User: What surface does this minibinder cover? Its target is an archaeal fluoroacetyl-CoA-specific thioesterase-like domain-containing protein.

Target: MEIKEGMEFEKEFLTTKEHSAKNVGSGDVEVLSTPSLISFIENTAREPLDSSFGNDMVTVGTLINIRHLRASKIGDSVIVKVKLLSMDGNRFTFWAEAFCNGKKIASGIHERTLVKRSEFLNSLKNVKE

Starting binder: MLSEERIRFFLDDLRMLFNSRRDRLRRKMAGASEEKREAVEEIVRELRDAALRQFERDLLEAKDSDEDRMVDKMFEYYGKFNAFVKSLEKMA

Model: It covers a face made mostly of strands, where the target's Leu85, Trp95 and Ile109 lie among charged residues such as Arg67, Asp88 and Lys104. The binder meets it with its first and third helices. Every structure and outcome here comes from computation, with nothing measured in a lab.

User: What does F9Q do in the first helix?

Model: Binder Phe9 rests on Leu69, in a target loop. The mutation is predicted to be tolerated, and the starting design remains the running best. Glutamine only grazes target Arg67, which suggests that the Leu69 contact matters little in this pose.

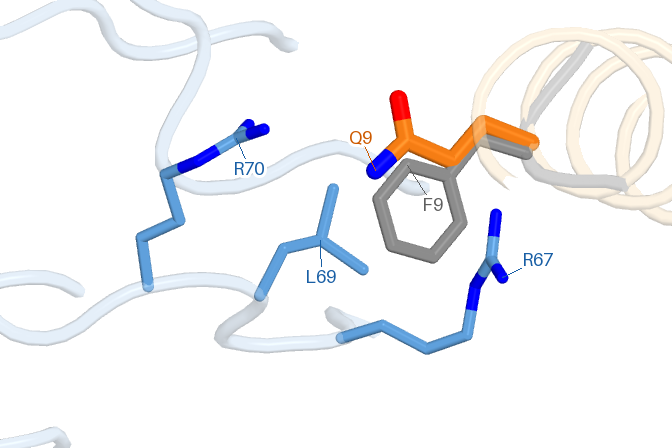
F9Q near target Arg67, Leu69 and Arg70, with the old side chain gray, the new one orange and target residues blue. Here and below, any dashes link polar atoms that lie close in one sampled model; some don't hold up in repeat predictions, and the text doesn't count them.

User: And M16G?

Model: Binder Met16 lies against target Arg67, Trp95 and Gly108. Glycine is predicted to be damaging. It makes no lasting contact, the binder moves, and its Asp12 loses a salt bridge to target Arg67. Removing the side chain probably leaves a gap, and glycine also tends to destabilize helices.

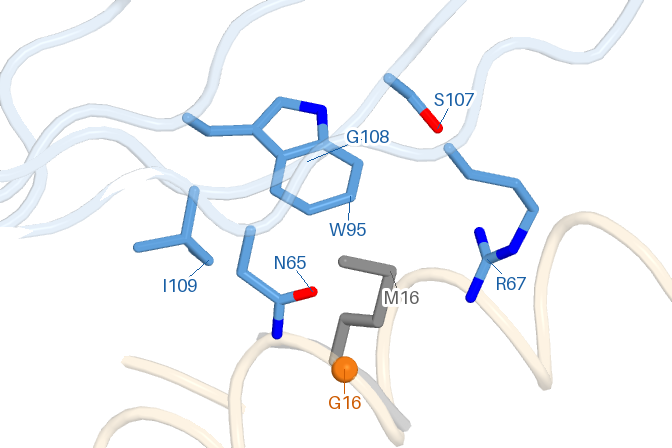
M16G with target Arg67, Trp95, Gly108 and Ile109.

User: What about F75L, in the third helix?

Model: Binder Phe75 touches target Lys83 and Trp95. This mutation is predicted to be highly advantageous, and the variant becomes the running best. Leucine contacts target Leu85 and Trp95, and the binder resettles, bringing its Met16 and Leu17 against target Ile109. The smaller, branched side chain seems to let both helices fit the hydrophobic patch better.

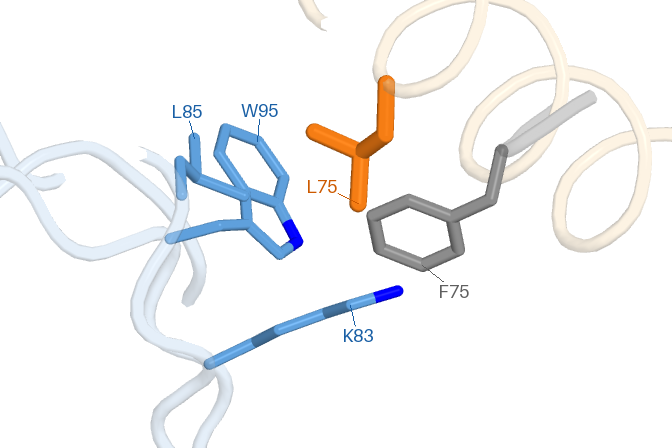
F75L with target Lys83, Leu85 and Trp95.

User: With Leu75 in place, how does F9V fare?

Model: Binder Phe9 now leans on target Arg67. Valine is predicted to be severely damaging. It just brushes target Arg67 and Leu69, while the binder's third helix loses contacts with target Lys104, Trp95 and Ser86. Glutamine was tolerated before F75L, so either the new pose depends more on the ring, or valine's poor helix propensity is costly.

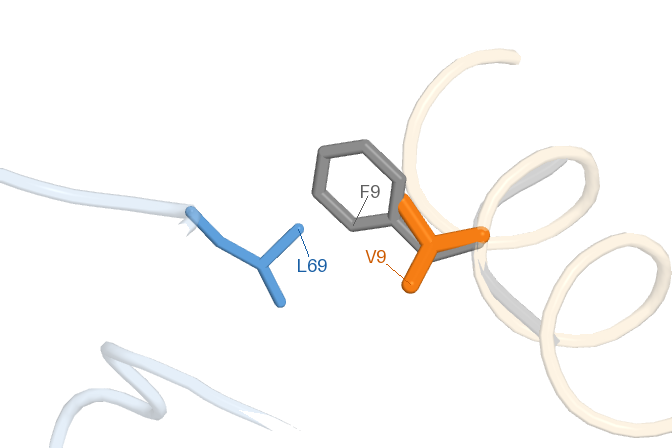
F9V beside target Leu69, with the old binder overlaid on the new pose.

User: What happens with V71N?

Model: Binder Val71 sits against target Trp95. The swap is predicted to be very damaging. Asparagine forms hydrogen bonds with target Glu97 and Lys104, but the binder shifts and its Leu17 leaves target Ile109. The polar contacts apparently cannot replace nonpolar cover on the tryptophan.

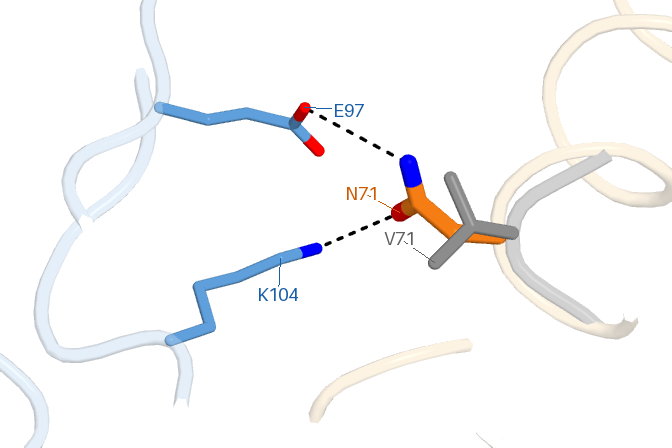
V71N with target Glu97 and Lys104, the old binder overlaid on the new pose.

User: How about L75M?

Model: Binder Leu75 bridges target Leu85 and Trp95. Methionine is predicted to be strongly damaging, so leucine stays. The new side chain touches target Lys83 instead, and the binder slides, regaining some starting contacts. Since phenylalanine also reached Lys83 and missed Leu85, shape probably matters here beyond hydrophobicity.

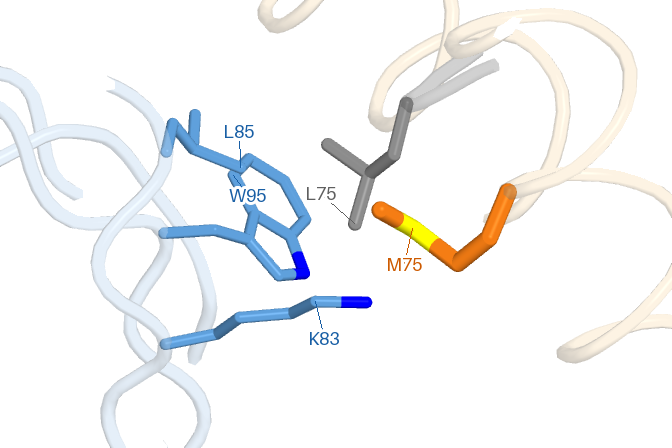
L75M with target Lys83, Leu85 and Trp95.

User: And M74R next door?

Model: Binder Met74 also rests on target Trp95. Arginine is predicted to be severely damaging. The variant has no reliable placement, so its contacts cannot be read, but a charge plausibly suits this hydrophobic spot poorly.

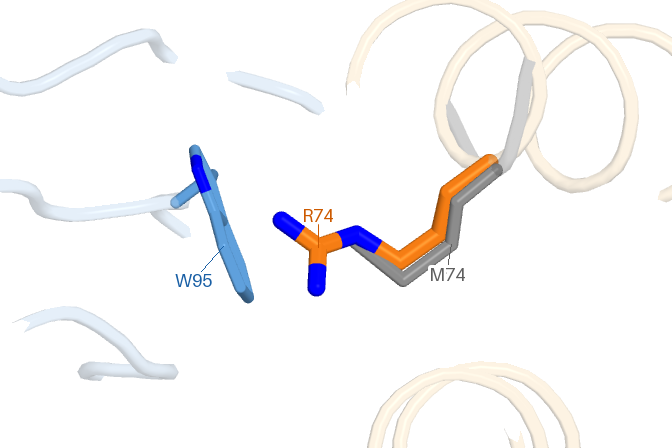
M74R near target Trp95, with the variant superimposed on the earlier design's pose.

User: What does Y78F change?

Model: Binder Tyr78 lies against target Leu85 and Ser86 and hydrogen-bonds to the serine. Losing the hydroxyl is predicted to be tolerated, though the running best keeps tyrosine. Phenylalanine still touches both residues, so the hydrogen bond looks dispensable.

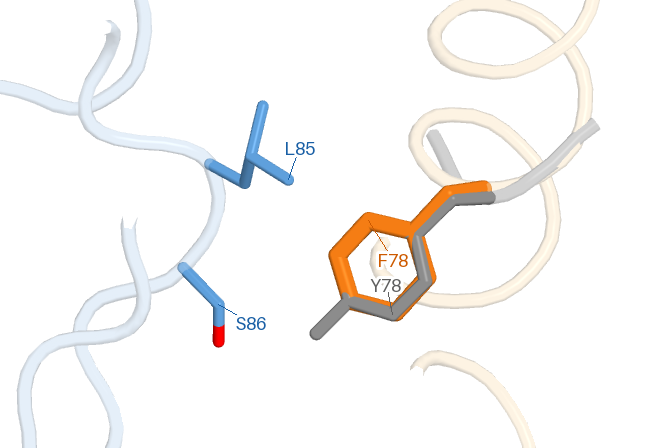
Y78F with target Leu85 and Ser86.

User: What about L17D?

Model: Binder Leu17 nestles against target Leu85 and Ile109. This one is predicted to be highly damaging, and the complex has no dependable model. A likely cause is the cost of burying a carboxylate between nonpolar side chains.

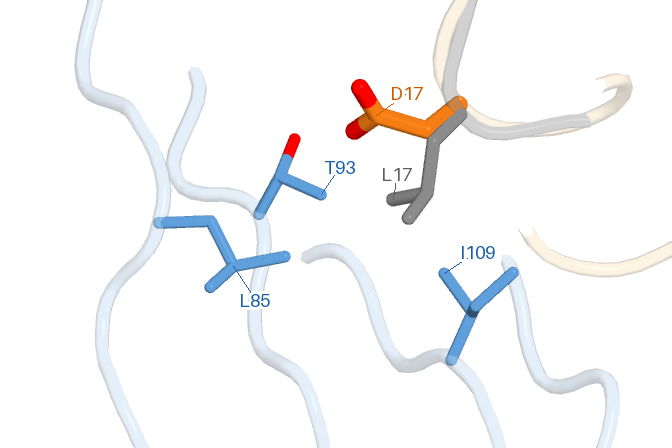
L17D near target Leu85, Thr93 and Ile109, with the variant superimposed on the earlier design's pose.

User: And S20R?

Model: Binder Ser20 hydrogen-bonds to target Glu111. Arginine is predicted to be advantageous, and joins Leu75 in the running best. It forms a salt bridge with Glu111 and reaches target Leu63, while binder Arg21 comes against target Asp88. The charge pairing and added packing seem to outweigh the nearby positive charge of target Arg91.

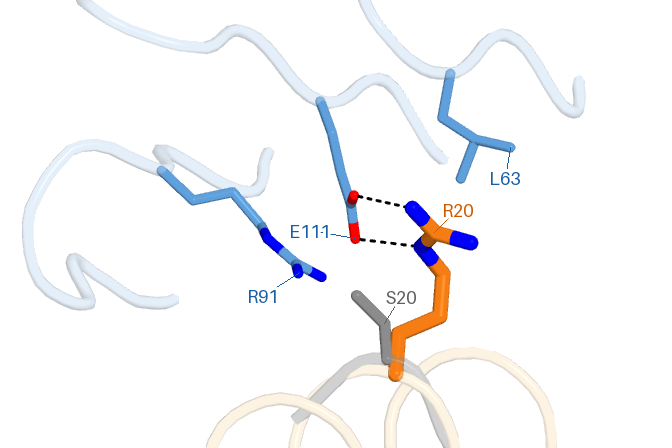
S20R with target Leu63, Arg91 and Glu111.

User: What does E46G do in the second helix?

Model: Binder Glu46 has no consistent contact with the target. The mutation is predicted to be tolerated, but is not carried forward. Glycine makes no contact either, as expected away from the interface.

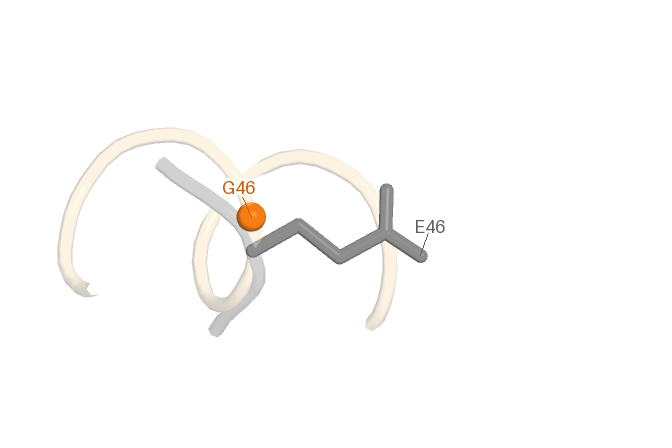
E46G, with no target residue close enough to draw.

User: How does R27E fare?

Model: Binder Arg27 sits near a like charge, target Arg91. Reversing the charge is predicted to be neutral, so arginine stays. Glutamate finds no stable partner, suggesting that the repulsion costs little.

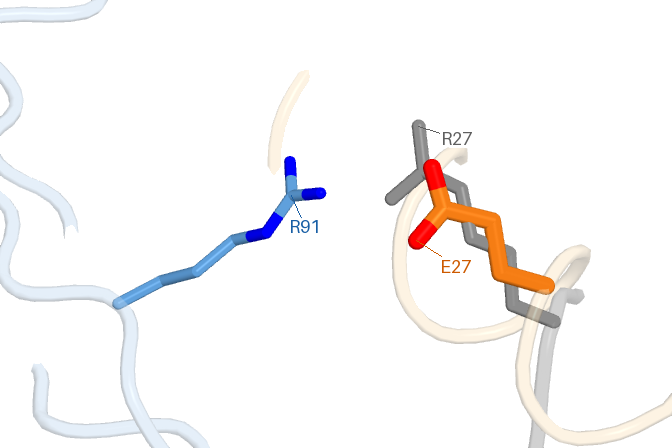
R27E with target Arg91.

User: And M16I?

Model: In the running best, binder Met16 touches target Asn65 and Ile109. Isoleucine is predicted to be tolerated, without displacing methionine. It keeps only the Ile109 contact. Taken with the glycine result, this suggests the position needs nonpolar bulk but allows different shapes.

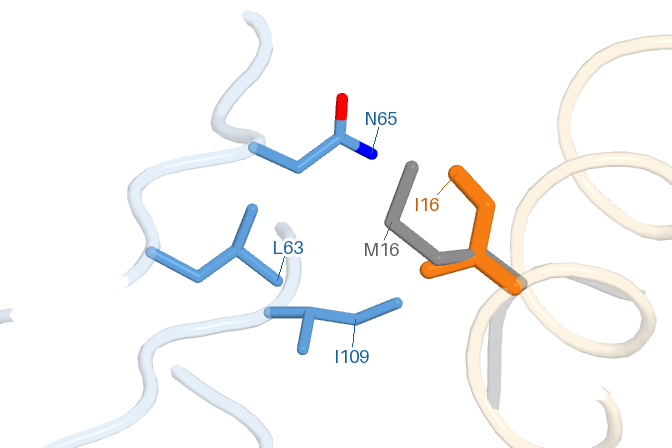
M16I with target Leu63, Asn65 and Ile109.

User: What happens with R21A?

Model: Binder Arg21 lies along target Asp88 and forms a salt bridge with it. Alanine is predicted to be damaging. It no longer engages the target, and binder Asn82 loses its hydrogen bond to target Glu5. The arginine probably helps secure this end of the interface.

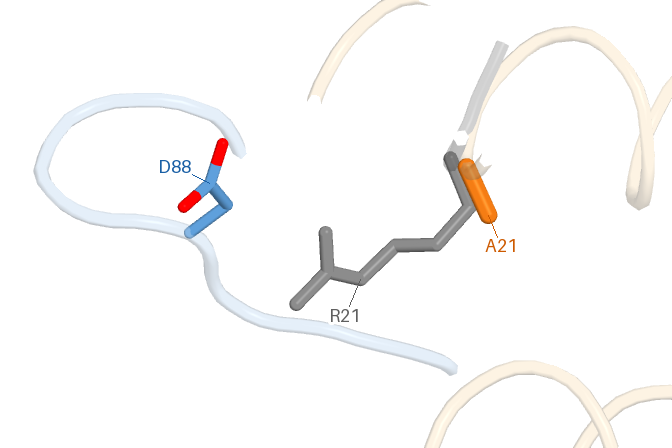
R21A with target Asp88.

User: What about D68Y?

Model: Binder Asp68 pairs with target Lys104 in a salt bridge. The mutation is predicted to be heavily damaging. Tyrosine merely skims target Lys83, and the binder repositions, losing contacts with target Leu85 and Asp88. The missing charge, the added bulk or both could be responsible.

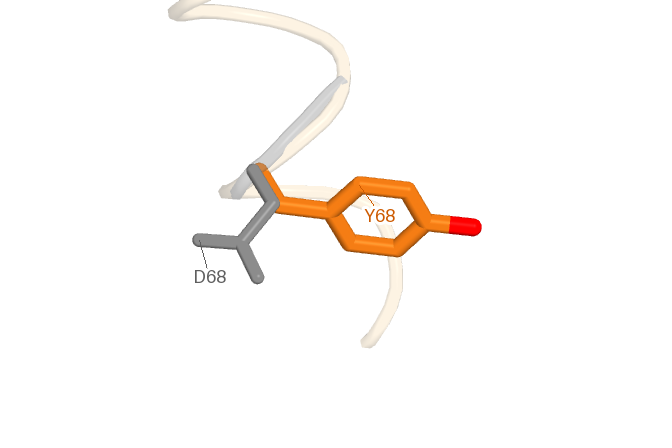
D68Y, with the old binder overlaid on the new pose and no target residue close enough to draw.

User: And N82G?

Model: Binder Asn82 hydrogen-bonds to Glu5, in a target loop. Glycine is predicted to be very damaging. The bond disappears, and binder Arg21 no longer lies against target Asp88. Glycine may also loosen the third helix, so the hydrogen bond need not explain the whole effect.

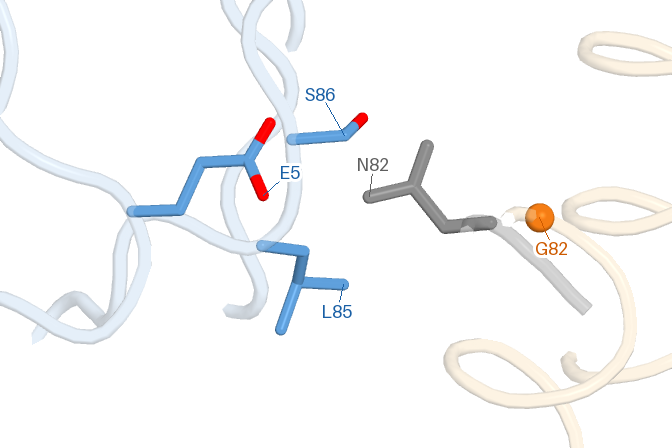
N82G with target Glu5, Leu85 and Ser86.

User: What does E89Q do?

Model: Binder Glu89 is close to target Asp88, another negative charge. Neutralizing it is predicted to be tolerated, leaving the running best unchanged. Glutamine makes only glancing contact with Asp88, and the repulsion seems unimportant this near the binder's end.

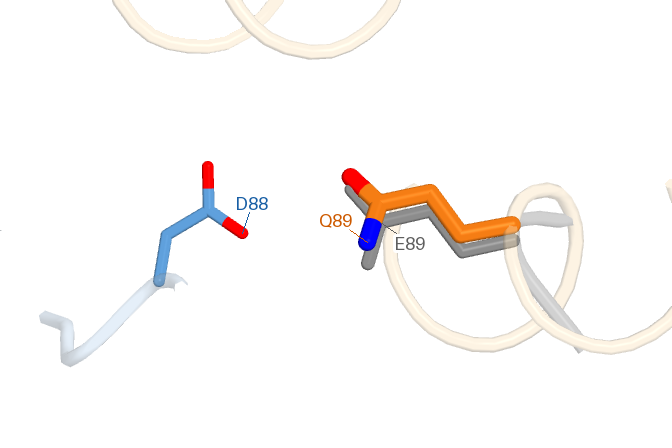
E89Q with target Asp88.

User: How about R21T?

Model: This replaces the binder's Arg21, salt-bridged to target Asp88. Threonine is predicted to be damaging. Like alanine, it loses touch with the target, and the hydrogen bond to target Glu5 goes too. A short polar group apparently cannot substitute for arginine's reach and charge.

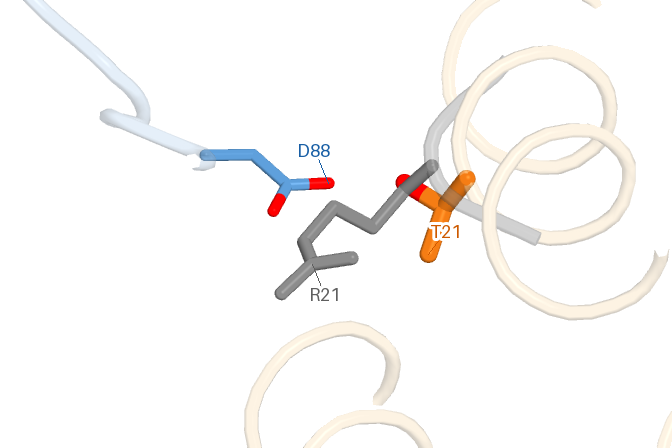
R21T with target Asp88.

User: And D13N?

Model: Binder Asp13 forms a salt bridge with target Arg67 and touches Trp95. The mutation is predicted to be severely damaging. Asparagine contacts target Trp95 and Ile109 but lacks the salt bridge, and although the binder's Glu5 picks up Arg67, its Leu75 comes off Trp95. Since the side chains are similar in size, the charge here probably helps position the binder.

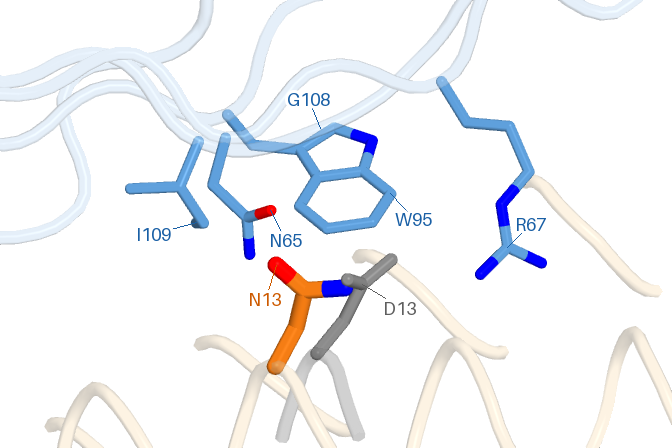
D13N with target Asn65, Arg67, Trp95 and Ile109.

User: Which design is best overall?

Model: The one carrying F75L+S20R, which is predicted to be far better than the start and has a confidently modelled interface.

Final binder: MLSEERIRFFLDDLRMLFNRRRDRLRRKMAGASEEKREAVEEIVRELRDAALRQFERDLLEAKDSDEDRMVDKMLEYYGKFNAFVKSLEKMA

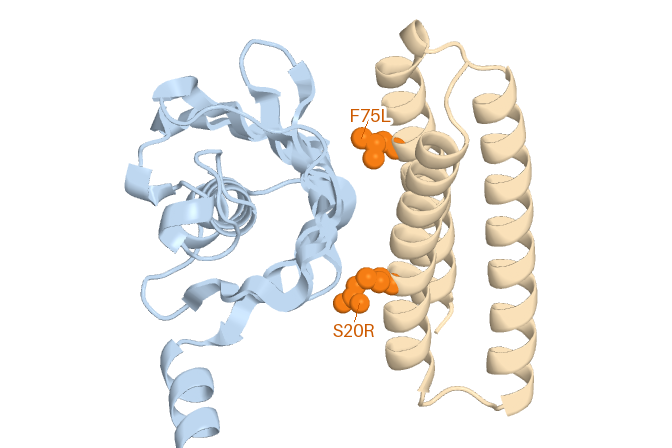
The final complex, with the target pale blue, the binder pale orange and side chains that differ from the start as orange spheres.

User: So what does this target want from a binder?

Model: The predictions favor a closely fitted nonpolar core over target Leu85, Trp95 and Ile109, supplied by binder Leu17, Val71, Met74 and Leu75. Binder position 75 prefers leucine to phenylalanine or methionine, position 16 takes methionine or isoleucine, and position 78 takes tyrosine or phenylalanine.

Around that core, they favor complementary charges: binder Asp13 with target Arg67, Asp68 with target Lys104, Arg20 with target Glu111, and Arg21 with target Asp88. Binder Asn82, facing target Glu5, and Phe9, against target Arg67, are also worth keeping.

They argue against polar or charged replacements in the core, glycine at helical contact positions, valine at binder position 9 and short side chains at 21. Removing peripheral like charges at binder positions 27 and 89 brings no predicted gain.